The target is a muconolactone isomerase domain-containing protein from Dictyobacter: MKWMIDITFKEGSQAELGQLVQQERQHVAEGKAQGLIDGLYISAPDVARPQVWIIVNGDTEEQVRQYLSTFPMFPYMTPTIIKLV

The starting design is a 94-residue minibinder: AEEEEEEEEMTEEEELIRMIRRLQWMLFFIYLYFFIAVAEAVEANAENPEEAELLEEIAEEIMEEAERIYQEMMEILERLLEELERRMRRRRRQ

In silico complex, binder last:
């Protein structure tokens, strides 16, 4: 079962987020290798509001939310989880 | 629809602060985009495990430098925000 996670970031966290980029990259690469992440997309740098979309595999919203909580950037995320058909 | 700038006149400092905060987000997403592009380039150009390891080492060096530059730019923008906030406080007291 697939889920889209629509992510925005908390205001004022840009420096902290920058320090986590390489850890986040490794986490995403591991998730893709395990078949947990199907895709990741980001907004273009010139848009007014930065946003990330991740497509993940999971059986329940709770599983997906638990997996999202393992992301290095999770403390700075405001996620919305959307079930896909 | 009626997304207009009519409710209250913003000072030059308030407008600059808003622009600088937008620049901070643009820089973060440029850094993310660059990171994704480097990762994709490694995947696309590695033809064997030995070559993949070499490209990853090069990618790590590039990303370390990119992070340093990013943090330096964020520090500069934060200092500008602090200066603008000080100017706003001084103007209000006069």
């Amino acid at each position: 079962m697939k889920w889209m996670i629509d992510i925005t970031f908390k205001e004022g966290s840009q420096a902290e987020l920058g320090q986590l980029v390489q850890q986040e990259r490794q986490h995403v690469a591991e998730g893709k290798a395990q078949g947990l992440i199907d895709g990741l997309y980001i907004s273009a740098p010139d848009v007014a509001r930065p946003q990330v979309w991740i497509i993940v595999n999971g059986d329940t919203e709770e599983q997906v939310r638990q997996y999202l909580s393992t992301f290095p950037m999770f403390p700075y995320m405001t996620p919305t989880i959307i079930k896909l058909v | 629809a009626e997304e207009e700038e009519e409710e209250e006149e913003m000072t030059e400092e308030e407008e600059l602060i808003r622009m600088i905060r937008r620049l901070q987000w643009m820089l973060f997403f440029i850094y993310l985009y660059f990171f994704i592009a480097v990762a994709e380039a490694v995947e696309a150009n590695a033809e064997n495990p030995e070559e993949a390891e070499l490209l990853e080492e090069i990618a790590e060096e590039i990303m370390e430098e990119a992070e340093r530059i990013y943090q330096e730019m964020m520090e500069i923008l934060e200092r500008l925000l602090e200066e603008l906030e000080r100017r706003m406080r001084r103007r209000r007291r006069q």

The site combines a helical stretch of the target, including Gln14, Gly18, Val21, Gln22 and Arg25, with a largely nonpolar patch of strands and loops around Phe9, Ile42, Pro45, Pro50 and Val52. The binder's first helix lies across both, while its second meets the helical stretch. All effects on binding described here, like the structures behind them, are computed and would need confirming by experiment. Each candidate is made from, and compared with, the best design so far, called the template.

## Candidate 1: four aromatic residues

With Phe29Gln, Tyr31Phe, Tyr33Leu and Tyr70Lys, the design is predicted to bind more weakly and is set aside. In the template, binder Phe29 sits among target Phe9, Ile42, Pro45, Pro50, Gln51 and Val52, and binder Tyr70 hydrogen-bonds to the backbone of target Gln14. The candidate cannot be placed reliably, so the loss of these aromatic contacts is only a possible cause.

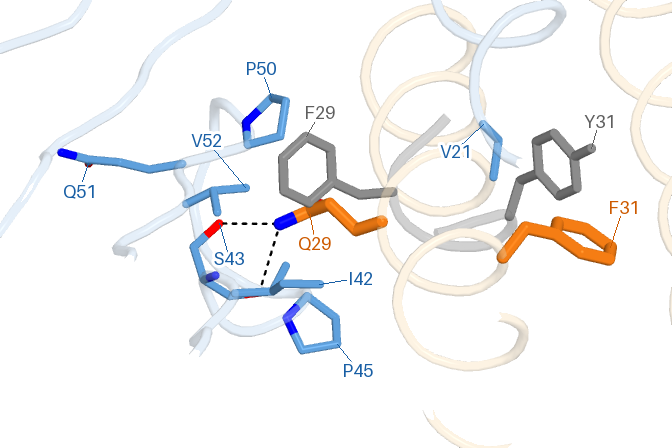
Phe29Gln and Tyr31Phe, with old side chains in gray, new ones in orange, and target residues including Val21, Ile42 and Pro50 in blue. In every panel, a dashed line is a polar contact in that particular model; the text counts only contacts that most of the models share.

## Candidate 2: moving acidic groups

The predicted effect of Tyr33Thr, Ala39Asp, Glu40Asp and Glu56Asn is positive. Target Arg25 loses its salt bridge to binder position 56 but forms one with the new Asp39, which also rests against it. Binder Thr33 and Asp40 only graze the target. The first helix may be a better place from which to pair with this arginine, although no substitution is tested alone. All four are carried forward.

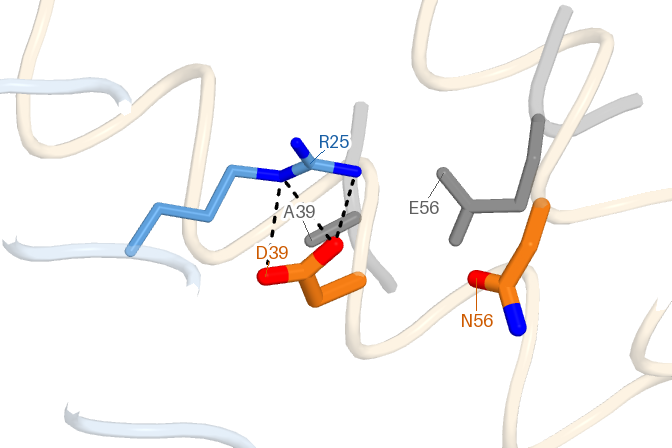
Ala39Asp and Glu56Asn beside target Arg25.

## Candidate 3: branched residues for methionines

Met26Val and Met63Ile have a negative predicted effect, and the template stays. Binder position 26 gives up contact with target Asp46 and merely brushes Pro45. Binder Ile63 still meets target Arg25 but lacks the backbone hydrogen bond to Gln22. Shorter, branched side chains may follow this surface less well than flexible methionine.

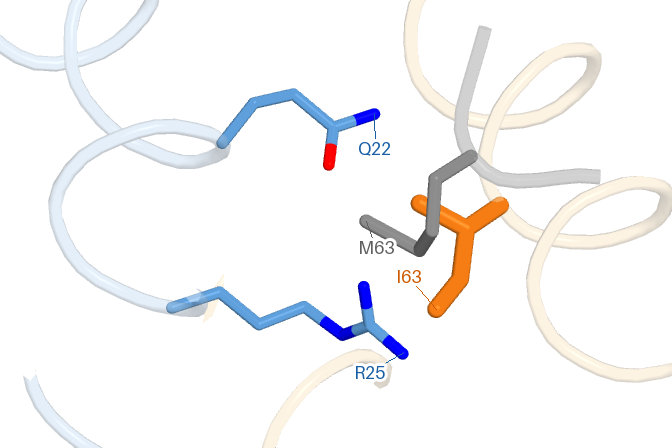
Met63Ile with target Gln22 and Arg25.

## Candidate 4: polar positions on both helices

A candidate carrying Arg22Lys, Gln24Phe, Glu67Leu and Gln71His is predicted to bind much more weakly and is dropped. In the template, binder Gln24 lies against target Gln14, and binder Glu67 hydrogen-bonds to target Gln22. A leucine side chain cannot make that bond, but without a dependable model of the complex the cause remains open.

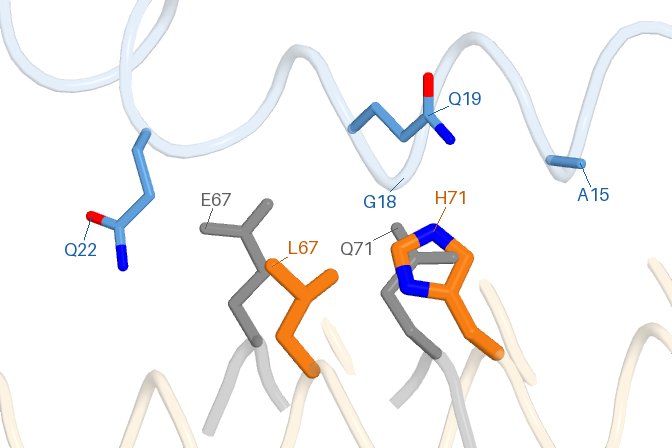
Gln71His and Glu67Leu near target Ala15, Gly18, Gln19 and Gln22.

## Candidate 5: two amides

For Asp39Asn with Tyr70Gln, the predicted effect is strongly negative. Neutral Asn39 on the binder loses the salt bridge to target Arg25. Binder Gln70 hardly reaches target Gly18 and loses the tyrosine's hydrogen bond to the Gln14 backbone. Glycine leaves room for a broad ring to lie against a helix, so either the charge or the ring may be missed. Neither substitution is kept.

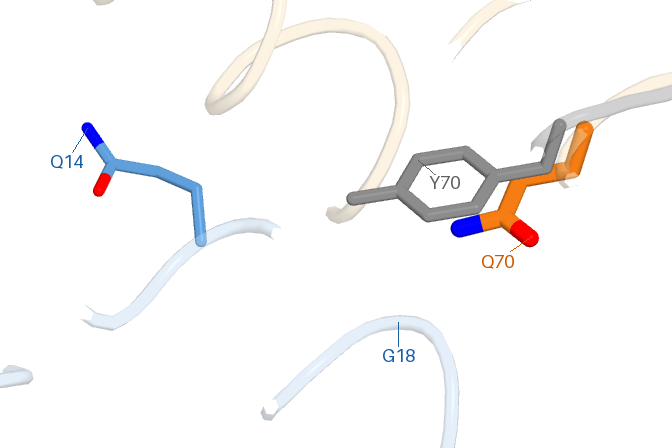
Tyr70Gln beside target Gln14 and Gly18.

## Candidate 6: around position 25

Together, Arg21Ala, Arg22Met, Trp25Tyr and Phe29Arg give much weaker predicted binding and are discarded. The binder's two original arginines are peripheral, whereas its Trp25 covers target Phe9, Gln14 and Leu17, and its Phe29 occupies the nonpolar patch. Shrinking one ring and replacing the other with a charge plausibly disrupts this packing, though no reliable bound arrangement emerges to show it.

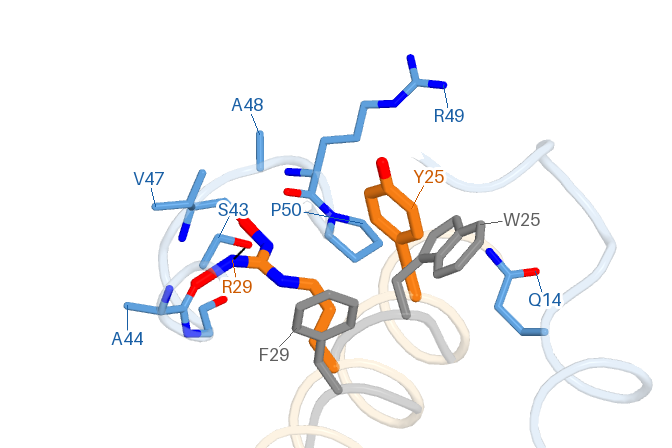
Phe29Arg and Trp25Tyr with target Gln14 and residues from Ser43 to Pro50.

## Candidate 7: positions 35 and 51

With Phe35Ala and Glu51Gln, the design is predicted to bind more tightly. Binder Ala35 keeps contact with target Arg25 but no longer reaches Val21, and binder position 51 makes no lasting contact in either form. The contacts alone do not explain the gain; perhaps the ring crowded the target helix. Both substitutions enter the template.

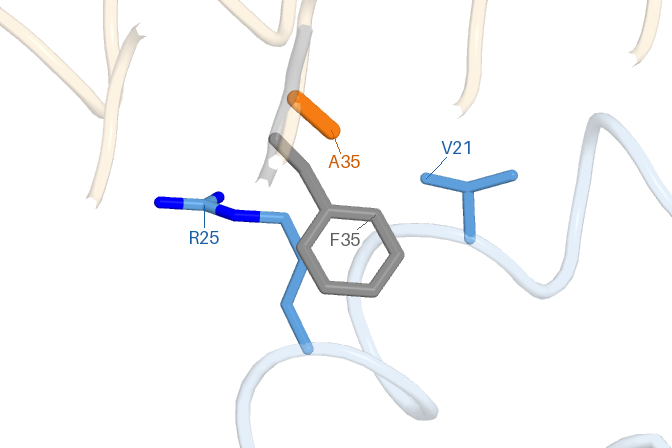
Phe35Ala next to target Val21 and Arg25.

## Candidate 8: the early first helix

Glu6Leu, Thr11Ser, Arg18Ala and Phe28Val have a positive predicted effect. Of these binder positions only 28 is in steady contact, exchanging target Phe9, Leu17 and Met73 for Gln14 and Gly18. Nearby, binder Leu32 gains target Val21 and Ile42, while some other contacts lapse. The smaller valine may let the helix settle differently, although the remaining substitutions could contribute. This candidate becomes the template.

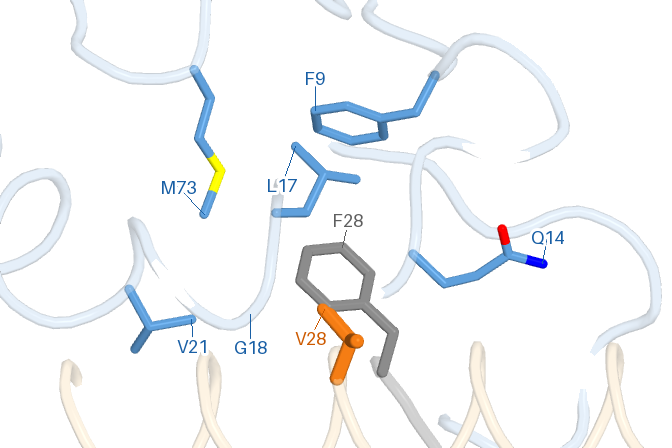
Phe28Val among target Phe9, Gln14, Leu17, Gly18, Val21 and Met73.

## Candidate 9: larger residues for methionines

The predicted effect of Met26Arg with Met63Tyr is strongly negative, so the template is retained. Binder Arg26 replaces packing against target Pro45 with a hydrogen bond to its backbone. Binder Tyr63 still touches target Gln22 and Arg25, but the backbone hydrogen bond to Gln22 disappears. Losing either that bond or the nonpolar cover on the proline could be responsible.

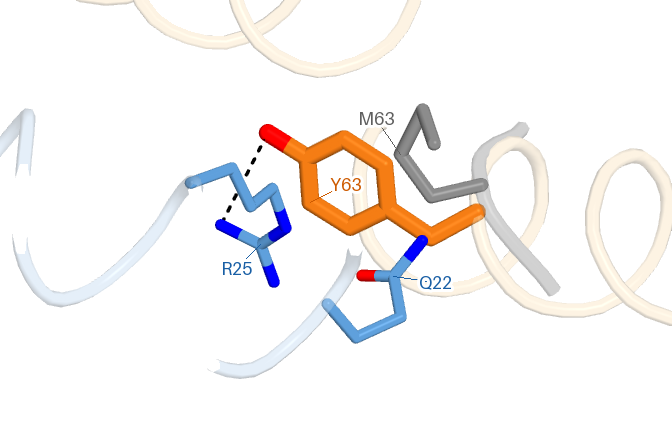
Met63Tyr against target Gln22 and Arg25.

## Candidate 10: positions 26 and 60

When Met26Arg is paired with Glu60Gln, the design is predicted to bind far more weakly and is not adopted. Target Pro45 loses its packing with binder positions 26 and 30, and the salt bridge from binder Glu60 to target Arg25 becomes a neutral residue's hydrogen bond. Two large losses now share Met26Arg, which casts suspicion on it without isolating it.

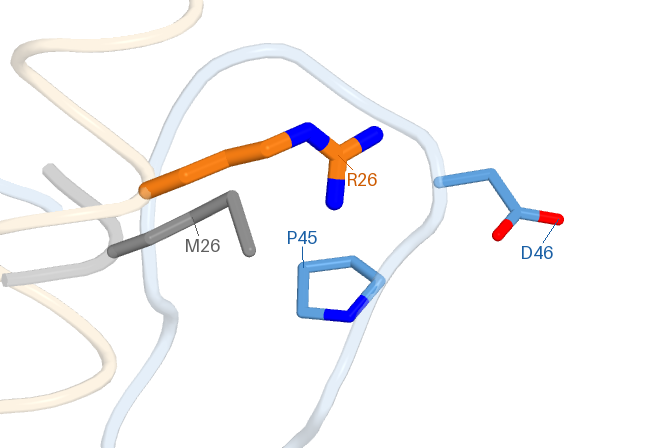
Met26Arg near target Pro45 and Asp46.

## Candidate 11: slightly larger aliphatic residues

Val28Ile and Ala35Val leave predicted binding essentially unchanged. Binder position 28 still meets target Gln14 and Gly18, and binder position 35 still meets target Arg25. Gains elsewhere, such as binder Leu32 reaching target Glu24, may offset losses that include binder Glu60's salt bridge. The template stays as it is.

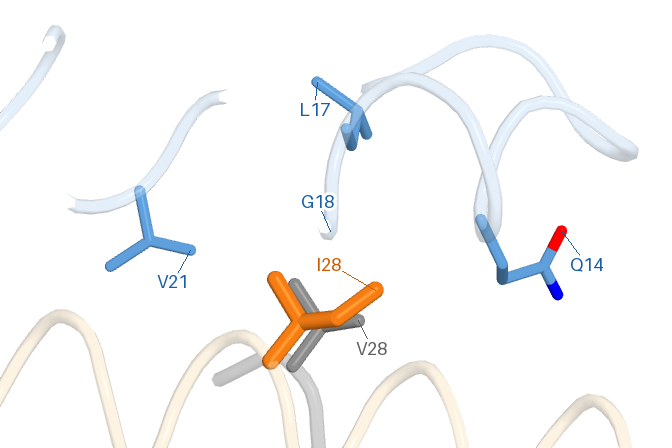
Val28Ile with target Gln14, Leu17, Gly18 and Val21.

## Candidate 12: positions 21 and 35

For Arg21Ala with Ala35Val, the predicted effect is about neutral, and neither is carried forward. Binder Val35 adds contact with target Val21 and Glu24, but binder Met63 loses target Gln22 and binder Ile30 loses target Pro45. The binder's Arg21 had only a glancing role. Position 35 thus appears to tolerate valine without benefiting from it.

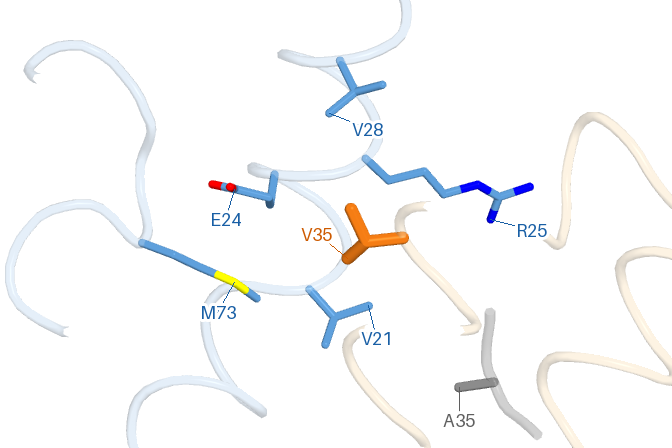
Ala35Val, with the old binder laid onto the new pose, near target Val21, Glu24 and Arg25.

## Candidate 13: facing the target helix

The combination of Tyr31Phe, Ala35Ser, Asp39Arg and Glu67Ser is predicted to bind much more weakly and is rejected. It yields no trustworthy complex. In the template, binder Tyr31 hydrogen-bonds to target Gln22 and binder Asp39 pairs with target Arg25. Removing the hydroxyl and reversing the charge would be expected to undo both interactions, and might add repulsion.

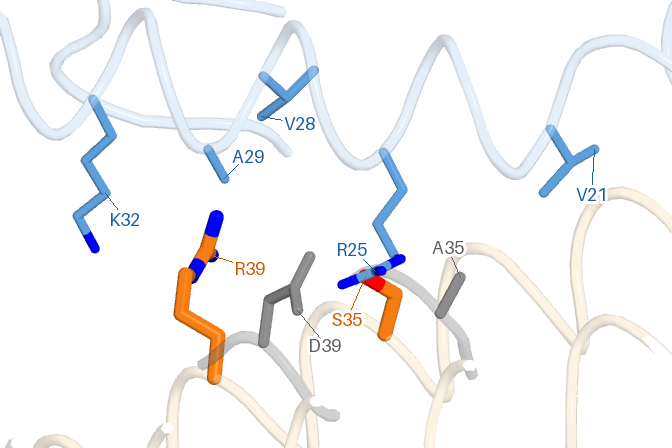
Asp39Arg and Ala35Ser with target Val21, Arg25 and Lys32.

## Candidate 14: positions 24, 33, 36 and 63

Gln24Leu, Thr33Asp, Ile36Leu and Met63Arg have a negative predicted effect and are not kept. Binder Arg63 preserves the methionine's contacts but brings a positive charge close to target Arg25, which loses its salt bridge with binder Glu60. Repulsion is a reasonable inference, though binder position 36 also shifts from target Leu40 to target Arg25 and Val28.

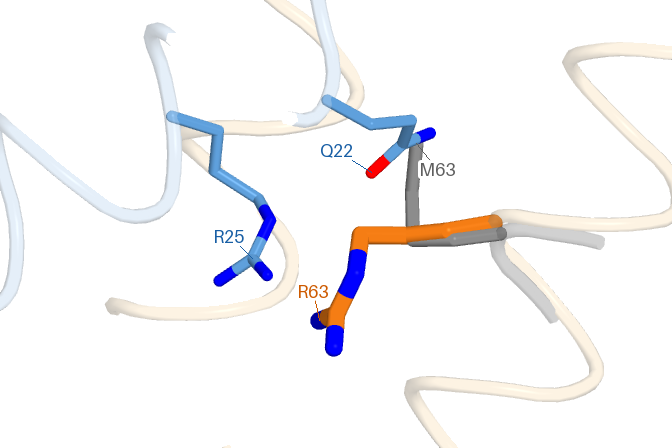
Met63Arg beside target Gln22 and Arg25.

## Candidate 15: positions 21, 24, 31 and 33

With Arg21Lys, Gln24Ile, Tyr31Phe and Thr33Asp, binding is predicted to be weaker, leaving the template in place. Binder Phe31 lies against target Gly18 and Val21 but cannot hydrogen-bond to Gln22. Binder Leu32 loses target Val21 and Ile42, and binder Asp40 loses a salt bridge with target Lys32. These losses seem to outweigh gains elsewhere.

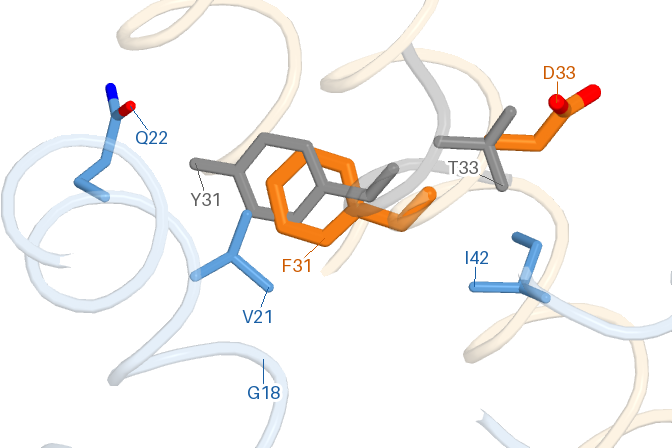
Tyr31Phe and Thr33Asp near target Gly18, Val21, Gln22 and Ile42.

## Candidate 16: larger rings

The predicted effect of Phe29Trp, Leu32Tyr, Ile36Tyr and Val38Asp is strongly negative, and none is retained. In the template, binder Phe29, Leu32 and Ile36 between them cover target Leu40, Ile42 and Val52 on the strands. Three bulkier residues may overfill that space, but the candidate's placement is too uncertain to confirm this.

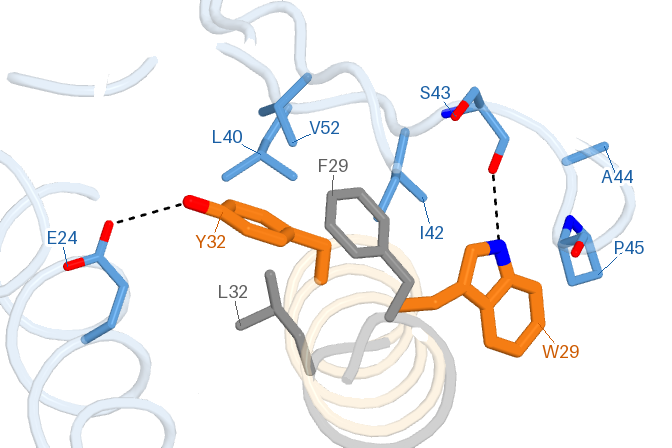
Phe29Trp and Leu32Tyr with target residues including Leu40, Ile42, Pro45 and Val52.

## Candidate 17: around position 32

A design with Arg21Glu, Tyr31Met, Leu32His and Ile36Val is predicted to bind far more weakly and is set aside. Histidine would put a polar ring where binder Leu32 meets target Val21 and Ile42, and methionine would forfeit binder Tyr31's hydrogen bond to target Gln22. Both explanations are tentative, since the bound position is unresolved.

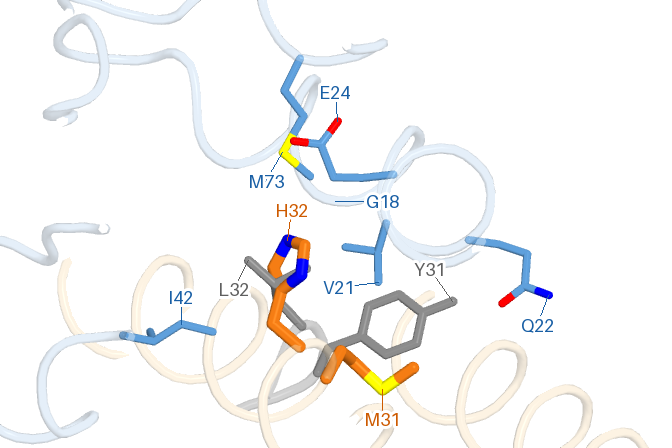
Leu32His and Tyr31Met near target Val21, Gln22, Glu24 and Ile42.

## Candidate 18: positions 29 and 59

Phe29Arg with Ala59Gln has a negative predicted effect and is not adopted. Binder Arg29 hydrogen-bonds to the target backbone at Ser43, Ala44, Val47, Ala48 and Arg49, but leaves target Phe9, Ile42 and Val52. Binder position 59 only skims target Arg25 in either form. The new polar bonds apparently fail to repay the lost nonpolar packing and the cost of taking a charge out of water.

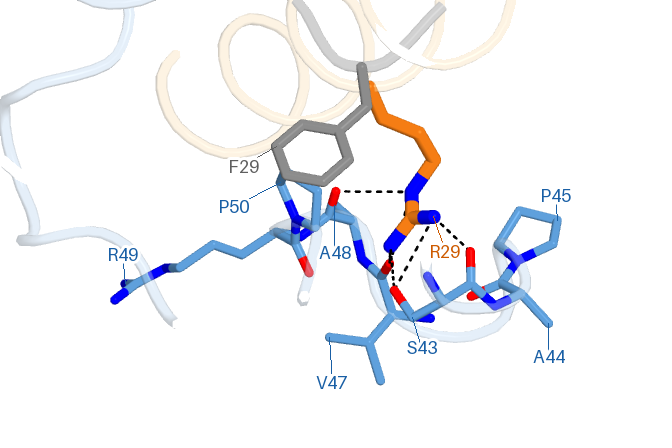
Phe29Arg beside target Ser43, Ala44, Pro45, Val47, Ala48, Arg49 and Pro50.

## The resulting design

Candidate 8 is the best overall and is predicted to bind much more tightly than the starting design, with a confidently modelled interface. It carries Glu6Leu, Thr11Ser, Arg18Ala, Phe28Val, Tyr33Thr, Phe35Ala, Ala39Asp, Glu40Asp, Glu51Gln and Glu56Asn.

Its sequence is: AEEEELEEEMSEEEELIAMIRRLQWMLVFIYLTFAIAVDDAVEANAENPEQAELLNEIAEEIMEEAERIYQEMMEILERLLEELERRMRRRRRQ

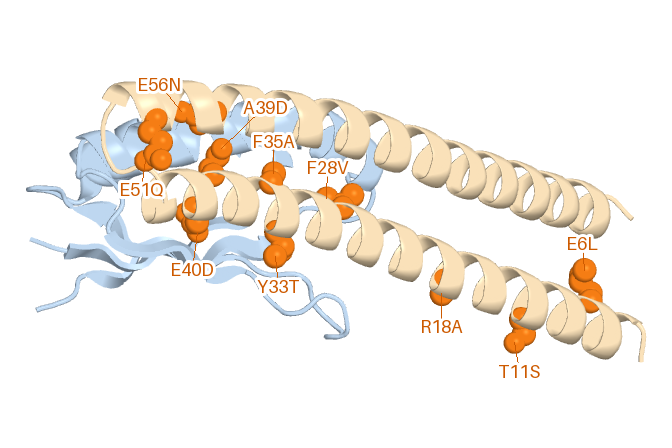
The final complex, with the target in pale blue, the binder in pale orange and side chains that differ from the start as orange spheres.

Because substitutions always came in groups, preferences at single positions are inferences. The predictions favor a nonpolar centre on the binder: Trp25 and Phe29 around target Phe9 and Pro50, Met26 and Ile30 on target Pro45, and aliphatic Leu32 and Ile36 over target Val21, Ile42 and Leu40. Against the target helix they favor modest side chains over phenylalanine, with valine or isoleucine at binder position 28 and alanine or valine at 35.

Around that centre, they favor acidic binder residues, with Asp39 and Glu60 facing target Arg25 and Asp40 facing target Lys32. They also favor keeping binder Tyr31 and Met63 at target Gln22, and binder Tyr70 over target Gly18. They weigh against positive charge near target Arg25, neutralizing its acidic partners, arginine at binder position 26, and polar or bulkier replacements at binder positions 29 and 32.